A helical minibinder against a STAS/SEC14 domain protein from Stigmatella

The site on this STAS/SEC14 domain-containing protein from Stigmatella posed a mixed chemical problem. Its mostly helical surface set aromatic and aliphatic side chains close to several arginines, so a binder had to cover a greasy patch while accommodating the charges around it.

Target sequence: MIDTHNMSPPSSCVFDDSLWPLLLIRLEGPLSPRQFEEMLETRERYLLRGERHLTLVDRVRGTVPPAPQRKLQDDWMARHAALLRERQLGIAYAFDSRFLRWMLNLGFRLKPPPFPYYTASRLEQAAAWAAHRFQEEGMGEAAGRVRQRFALSPGRSP

Starting binder, 66 residues: DEEEFEEFLLELIDSITNPKVRKAARVFLRAFEEYVEENGPFTPEELEQFKDLAEDRIRSEAKKAQ

Predicted complex (target, then binder):
């Protein structure tokens, strides 16, 4: 019986490629083991397109992944390290939790990824960083579309 | 609790001869101190998640020495 007095939204992972080469991943809540596997499978399909792209993760009500999910992620990263180094221009995270941002940064310090990364508290900050990365890589049209979609204002810093 | 975990890391740094395990422990001790200084005490849930990551990584480094 679902407790209707204290209902939480179900966990979800949604991919949005409408701004490709920006890949937006919206994560809400902690993912089940199967959802986490499906997320990695879907990321793999985008990576295997072989196109330069940038991943933007918008994570709400997240938790630190449990150890089995961390291992799965580590193994996935190792399997695709060469392609990630060559094709993923970076990854930007917008986390609504200061603790999770701290934990993510600590994890990257311990095991550096083969691409640049950025963490922020708000989606528009992470998007601004993504647009800047596209600009640095000579992908000005992609940068422009990201800036337009996220209505990036001059008063905000990445 | 926070004090017990901090003492655990300090004891590990002092007692472990494996340089990679010791380095990992120092990284987590520094991260622990920085978090508390900037954000105040961990909640119990936060501390459990931090400990879980720390123990996982330290154990992994210890196994590589085997």
């Amino acid at each position: 019986m679902i407790d209707t007095h204290n209902m939480s939204p179900p966990s979800s992972c949604v991919f949005d490629d409408s701004l490709w080469p920006l890949l937006l991943i919206r994560l809400e809540g902690p993912l089940s083991p199967r959802q986490f596997e499906e997320m990695l499978e879907t990321r793999e399909r985008y990576l295997l397109r072989g196109e330069r792209h940038l991943t933007l993760v918008d994570r709400v009500r997240g938790t630190v992944p449990p150890a089995p999910q961390r291992k799965l992620q580590d193994d996935w990263m190792a399997r695709h390290a060469a392609l990630l180094r060559e094709r993923q221009l970076g990854i930007a995270y917008a986390f609504d939790s200061r603790f999770l941002r701290w934990m993510l940064n600590l994890g990257f310090r311990l095991k550096p990824p083969p691409f640049p990364y950025y963490t922020a508290s708000r989606l528009e900050q992470a998007a601004a960083w993504a647009a800047h990365r596209f600009q640095e890589e000579g992908m000005g049209e992609a940068a422009g579309r990201v800036r337009q979609r996220f209505a990036l204002s001059p008063g905000r810093s990445p | 609790d926070e004090e017990e975990f901090e003492e655990f890391l300090l004891e590990l740094i002092d007692s472990i001869t494996n340089p990679k395990v010791r380095k990992a422990a120092r990284v987590f001790l520094r991260a622990f101190e920085e978090y508390v200084e900037e954000n105040g005490p961990f909640t119990p849930e936060e501390l459990e998640q931090f400990k879980d990551l720390a123990e996982d990584r330290i154990r992994s480094e210890a196994k590589k020495a085997q």

All structures and outcomes here were computed, and none was measured.

The binder began with its second and third helices against the site. From helix 2, Val27, Phe28, Ala31 and Tyr35 covered the target's Leu110, Leu106, Trp102 and Phe99. From helix 3, Phe50 and Leu53 met the target's Met103, while Asp52 and Asp56 paired with its Arg70. Every substitution below was in the binder and was made on the incumbent, the best design up to that point.

In the first trial, Leu53Phe was predicted to strengthen binding. Leucine at this helix 3 position had touched the target's Arg70 and Met103. Phenylalanine kept both and extended to Leu106 and Leu110, while the binder's Phe50 picked up the target's Phe99. The larger ring probably filled hydrophobic space that leucine had left open, and this design became the incumbent.

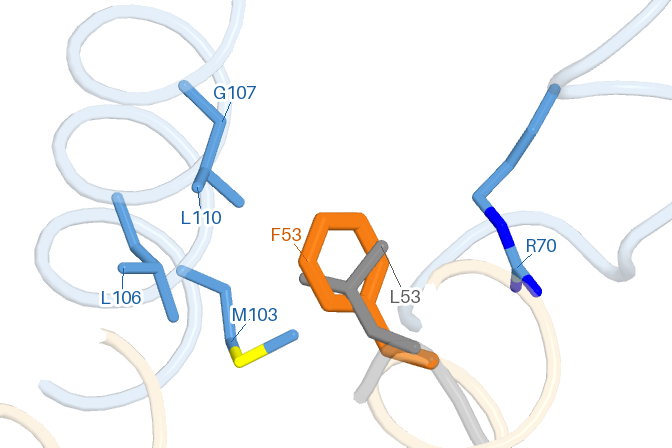
Leu53Phe, with the old side chain gray, the new one orange, and target residues including Arg70, Met103, Leu106 and Leu110 blue. In every panel, a dashed line is a polar contact in that particular model; a bond that most other predictions lack is treated as absent in the text.

Tyr35Trp with Glu46Met left predicted binding about the same. The indole added the target's Arg98 to the tyrosine's contacts with Phe99 and Trp102, and methionine in helix 3 lay against Phe99 as glutamate had. Elsewhere, losses included a salt bridge from the binder's Glu34 to the target's Arg109. Gains and losses may have cancelled, and neither substitution was kept.

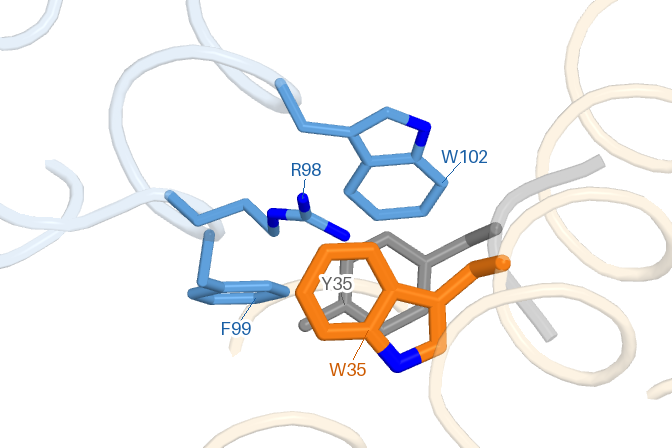
Tyr35Trp beside the target's Arg98, Phe99 and Trp102.

Glu34Val, Glu46Leu and Phe53Glu together were predicted to bind far worse. No reliable pose emerged, so new contacts could not be read. Valine could not preserve the bridge to the target's Arg109, and glutamate at 53 put a charge where a ring had met nonpolar side chains. That burial seemed a likely cost, though the trial did not isolate it.

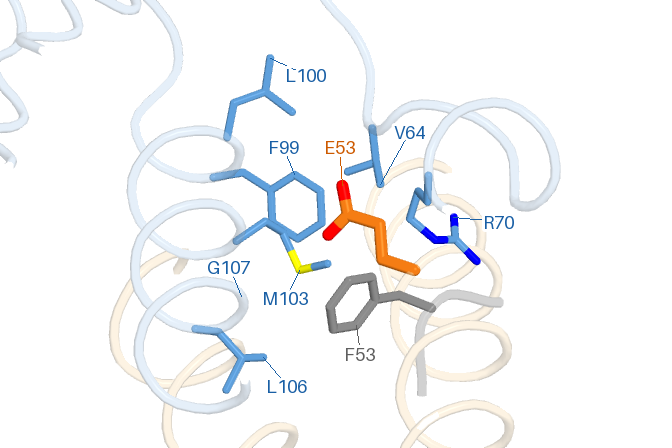
Phe53Glu overlaid on the earlier design's pose, with target residues including Arg70, Met103 and Leu106.

Glu46Leu alone underperformed in silico. Leucine still touched the target's Phe99, but the binder's Asn39 no longer rested against Arg98. These contacts did little to explain the decline. It was milder than in the preceding trial, suggesting that the other substitutions there had added to the damage.

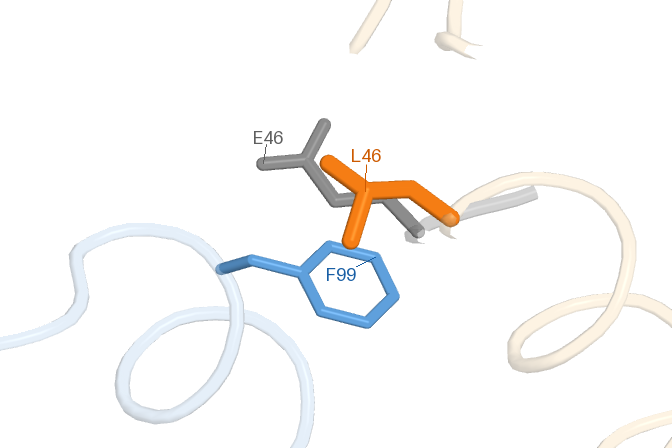
Glu46Leu next to the target's Phe99.

Val27Ile made no appreciable difference to predicted binding. Both side chains met the target's Leu110 from helix 2, and the binder's Arg57 gained a hydrogen bond to that leucine's backbone. The extra carbon appeared to be tolerated, but the incumbent stayed.

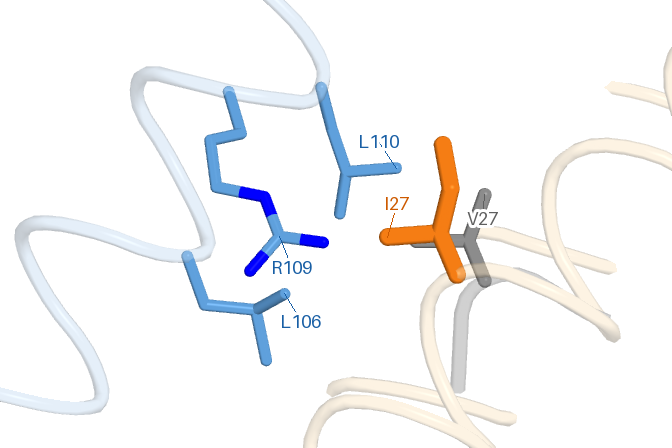
Val27Ile with the target's Leu106, Arg109 and Leu110.

Val27Ile combined with Phe28Gln and Phe32Leu was predicted to bind better. Ile27 now reached the target's Arg109 as well as Leu110. Gln28 kept Leu110 but gave up the phenylalanine's contact with Leu106, and position 32 only grazed Trp102 before and after. The backbone of the binder's Ala31 gained a hydrogen bond to Trp102. Replacing two bulky rings may have let helix 2 settle differently. Val27Ile had been neutral alone, so the gain apparently needed at least one of its companions. All three were carried forward.

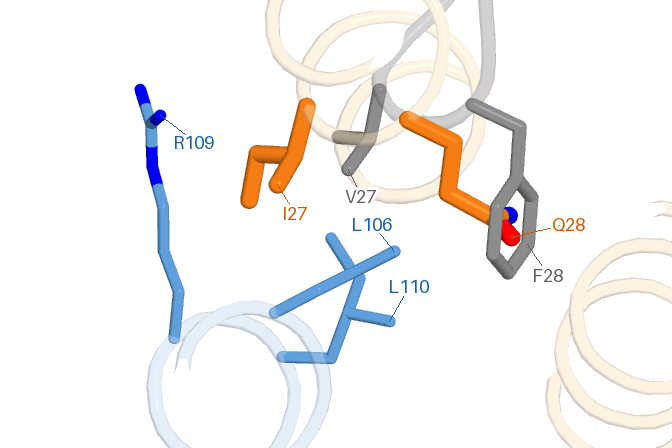
Val27Ile and Phe28Gln against the target's Leu106, Arg109 and Leu110.

With Ala31Ser, predicted binding was much weaker. Alanine had sat against the target's Trp102, whereas serine scarcely reached it and lost the backbone hydrogen bond. The binder's Gln28 found new hydrogen bonds, but both it and Ile27 left the target's Leu110. A hydroxyl was probably a poor fit for this close, nonpolar spot.

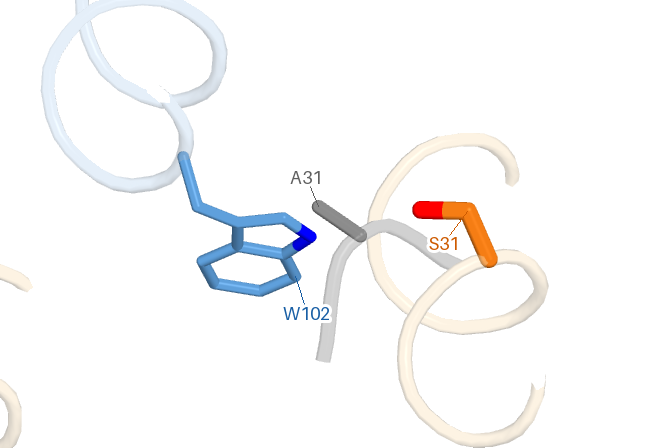
Ala31Ser near the target's Trp102, with the old binder superposed on the new pose.

The reversion Phe53Leu was predicted to weaken binding sharply, and the complex could no longer be placed with confidence. It removed the ring spanning the target's Arg70, Met103, Leu106 and Leu110. Leucine had been workable in the starting design, so the remodelled helix 2 may have left the binder more dependent on Phe53.

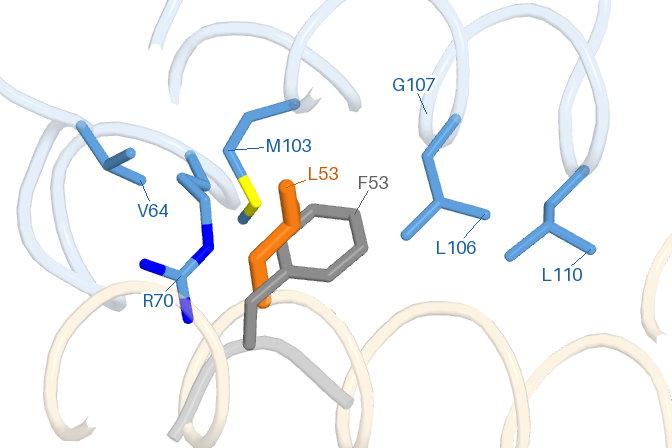
Phe53Leu among target residues including Arg70, Met103, Leu106 and Leu110.

Asn39Glu with Phe50Leu underperformed badly in silico. Glu39 stayed against the target's Arg98 and added a salt bridge to Arg101. Leu50 retained Phe99, Trp102 and Met103 but fell short of Leu106. The pose shifted, taking the binder's Ile27 and Gln28 off the target's Leu110. The new charge pair evidently did not rescue the design, although blame could not be divided between the substitutions.

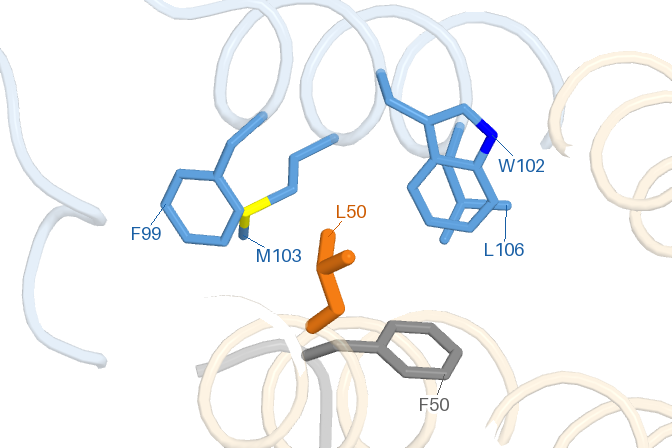
Phe50Leu facing the target's Phe99, Trp102, Met103 and Leu106.

Tyr35Ser was predicted to bind much worse. The tyrosine had covered the target's Phe99 and Trp102, and serine offered only a hydrogen bond to Arg98. Again the binder shifted, and its residues 27 and 28 lost the target's Leu110. Since tryptophan had been tolerated in an earlier pair, a broad aromatic face seemed to be what held this part of helix 2 in place.

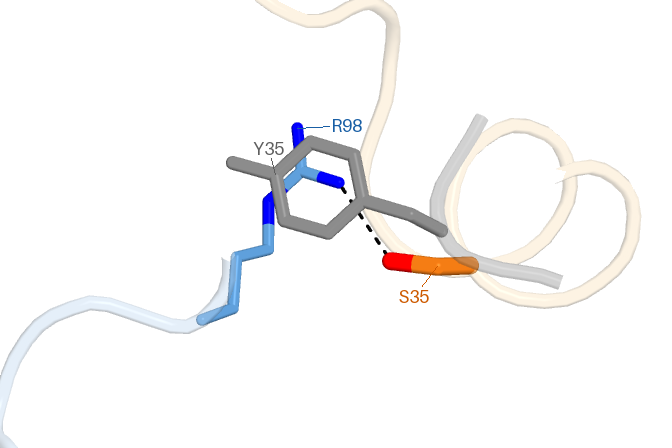
Tyr35Ser and the target's Arg98, with the old binder superposed on the new pose.

Predicted binding was also far weaker with Asp52Trp, which yielded no dependable pose. Aspartate in helix 3 had formed a salt bridge with the target's Arg70. Tryptophan removed that charge and added considerable bulk, either of which could have been costly at this polar edge.

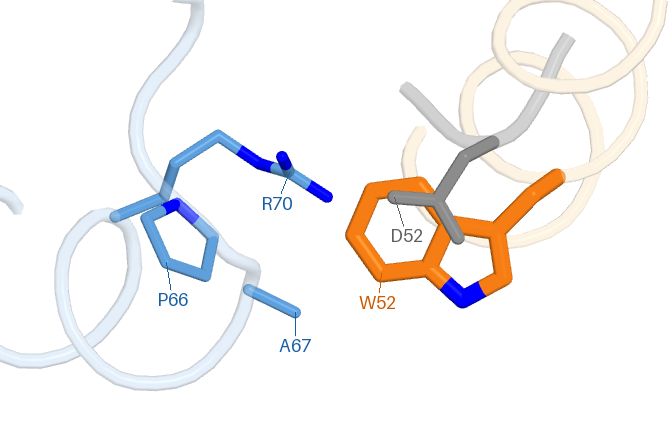
Asp52Trp overlaid on the earlier design's pose, beside the target's Pro66, Ala67 and Arg70.

Ala24Val with Glu55Ile outperformed the incumbent in silico, and both were retained. Position 24 in helix 2 only brushed the target's Leu110 with either side chain, and position 55 in helix 3 made no persistent target contact. The contacts did not explain the gain. The backbone hydrogen bond from the binder's Ala31 to the target's Trp102 disappeared, suggesting that it was dispensable.

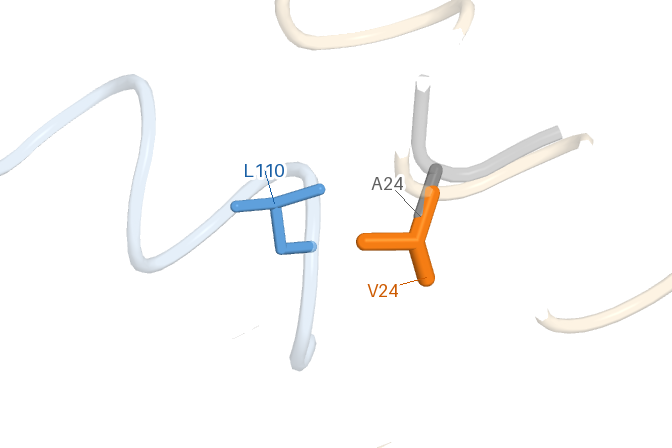
Ala24Val near the target's Leu110.

Arg22Lys with Arg30Glu left predicted binding essentially unchanged. Position 22 had no lasting target contact either way. Farther along helix 2, Arg30 had just skimmed the target's Arg109, and glutamate turned that encounter into a salt bridge. Despite the complementary charges, the pair was not adopted.

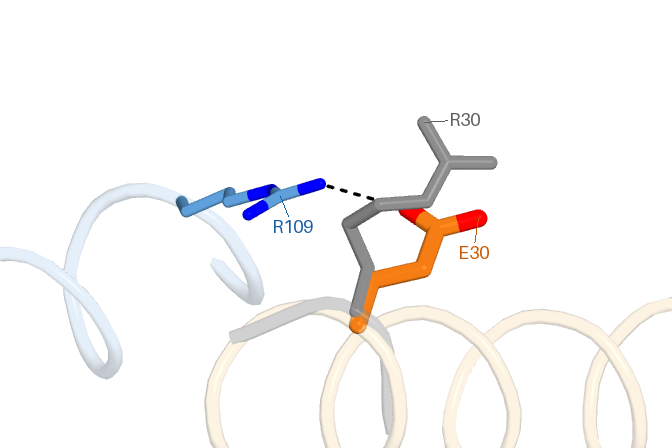
Arg30Glu beside the target's Arg109.

Arg30Glu alone was likewise neutral in silico. The same bridge to the target's Arg109 formed, so Arg22Lys had probably not been masking a benefit. An exposed ion pair often barely repays the cost of displacing water, which may have been the case here.

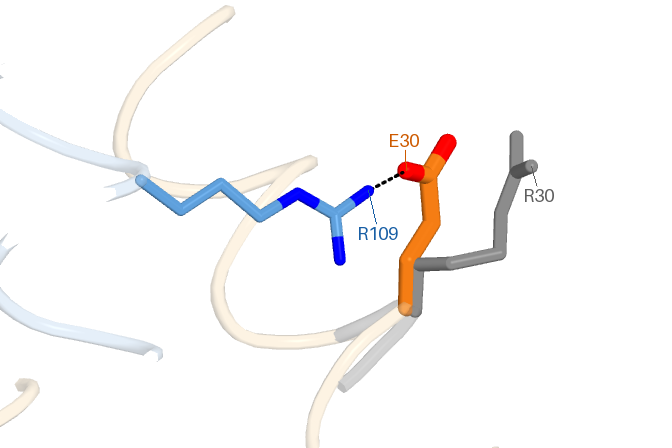
The single substitution Arg30Glu with the target's Arg109.

Ala31Ile with Asp52Glu was predicted to weaken binding greatly. Isoleucine touched the target's Trp102 and Leu106 as alanine had, and glutamate preserved the bridge to Arg70. However, the binder's Ile27 lost Arg109, its Gln28 lost Leu110 and its Phe42 lost Trp102. The branched side chain may have propped helix 2 away from the surface, though the longer acid could also have contributed.

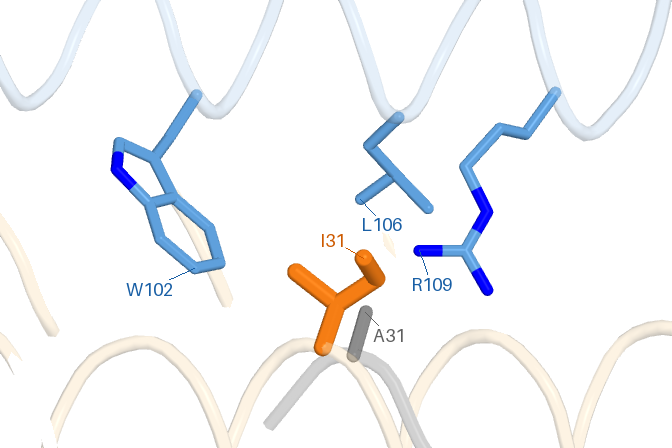
Ala31Ile with the target's Trp102, Leu106 and Arg109.

Val24Ile, Tyr35His and Phe53Leu together gave far weaker predicted binding and no trustworthy pose. The first altered a marginal contact with the target's Leu110, the second put a smaller, more polar ring where tyrosine had covered Phe99 and Trp102, and the third removed the ring beside Met103. Phe53Leu had been very damaging alone, so little could be concluded about the others.

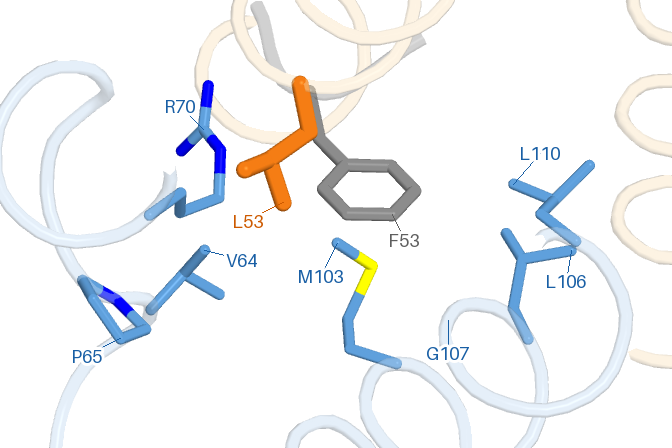
Phe53Leu overlaid on the earlier design's pose, with target residues including Arg70, Met103, Leu106 and Leu110.

Phe50Ile was predicted to bind far worse. Isoleucine held the target's Phe99 and Trp102 but lost Met103 and Leu106, and the binder's Arg57 drew close to the like-charged Arg70 of the target. Both aliphatic replacements at 50 had missed Leu106, suggesting that the reach of the ring mattered.

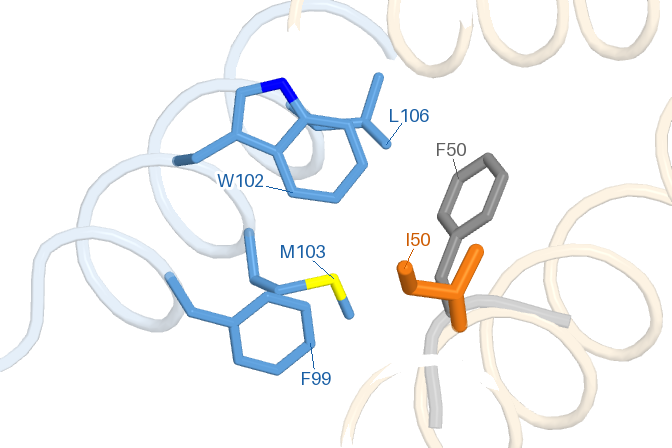
Phe50Ile facing the target's Phe99, Trp102, Met103 and Leu106.

The best design overall carried Ala24Val, Val27Ile, Phe28Gln, Phe32Leu, Leu53Phe and Glu55Ile. It was predicted to bind far better than the starting design, with a confidently modelled interface.

Final binder: DEEEFEEFLLELIDSITNPKVRKVARIQLRALEEYVEENGPFTPEELEQFKDFAIDRIRSEAKKAQ

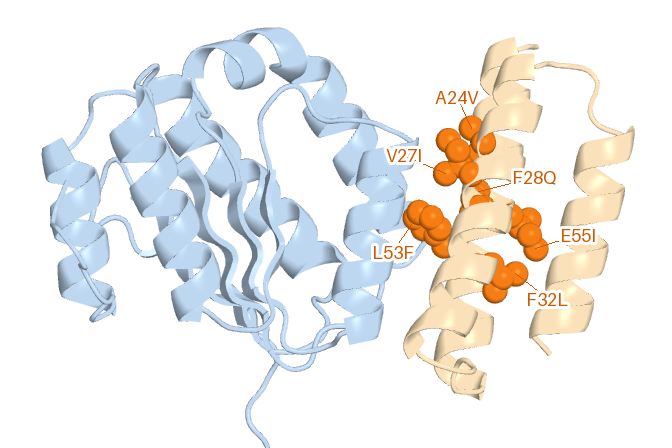
The whole final complex, with the target pale blue, the binder pale orange and side chains that differ from the start as orange spheres.

The predictions favored aromatic coverage of the target's hydrophobic patch: Tyr35 over Phe99 and Trp102, Phe50 reaching from those rings to Met103 and Leu106, and Phe53 spanning Arg70, Met103, Leu106 and Leu110. Small, nonpolar Ala31 suited the close approach to Trp102, while Ile27 and Gln28 covered the Leu110 end. Around the rim, the favored design kept Asn39 at the target's Arg98, Glu46 beside Phe99, Asp52 and Asp56 at Arg70, and Arg57 at Asp74, though of these only positions 46 and 52 were varied alone.

The predictions argued against shrinking the binder's rings at 35, 50 and 53, against serine at 31 and, less certainly, bulk there, and against leucine at 46 or tryptophan at 52. They gave no reward for adding a salt bridge from position 30, and favored above all keeping the aromatic core closely fitted to the target.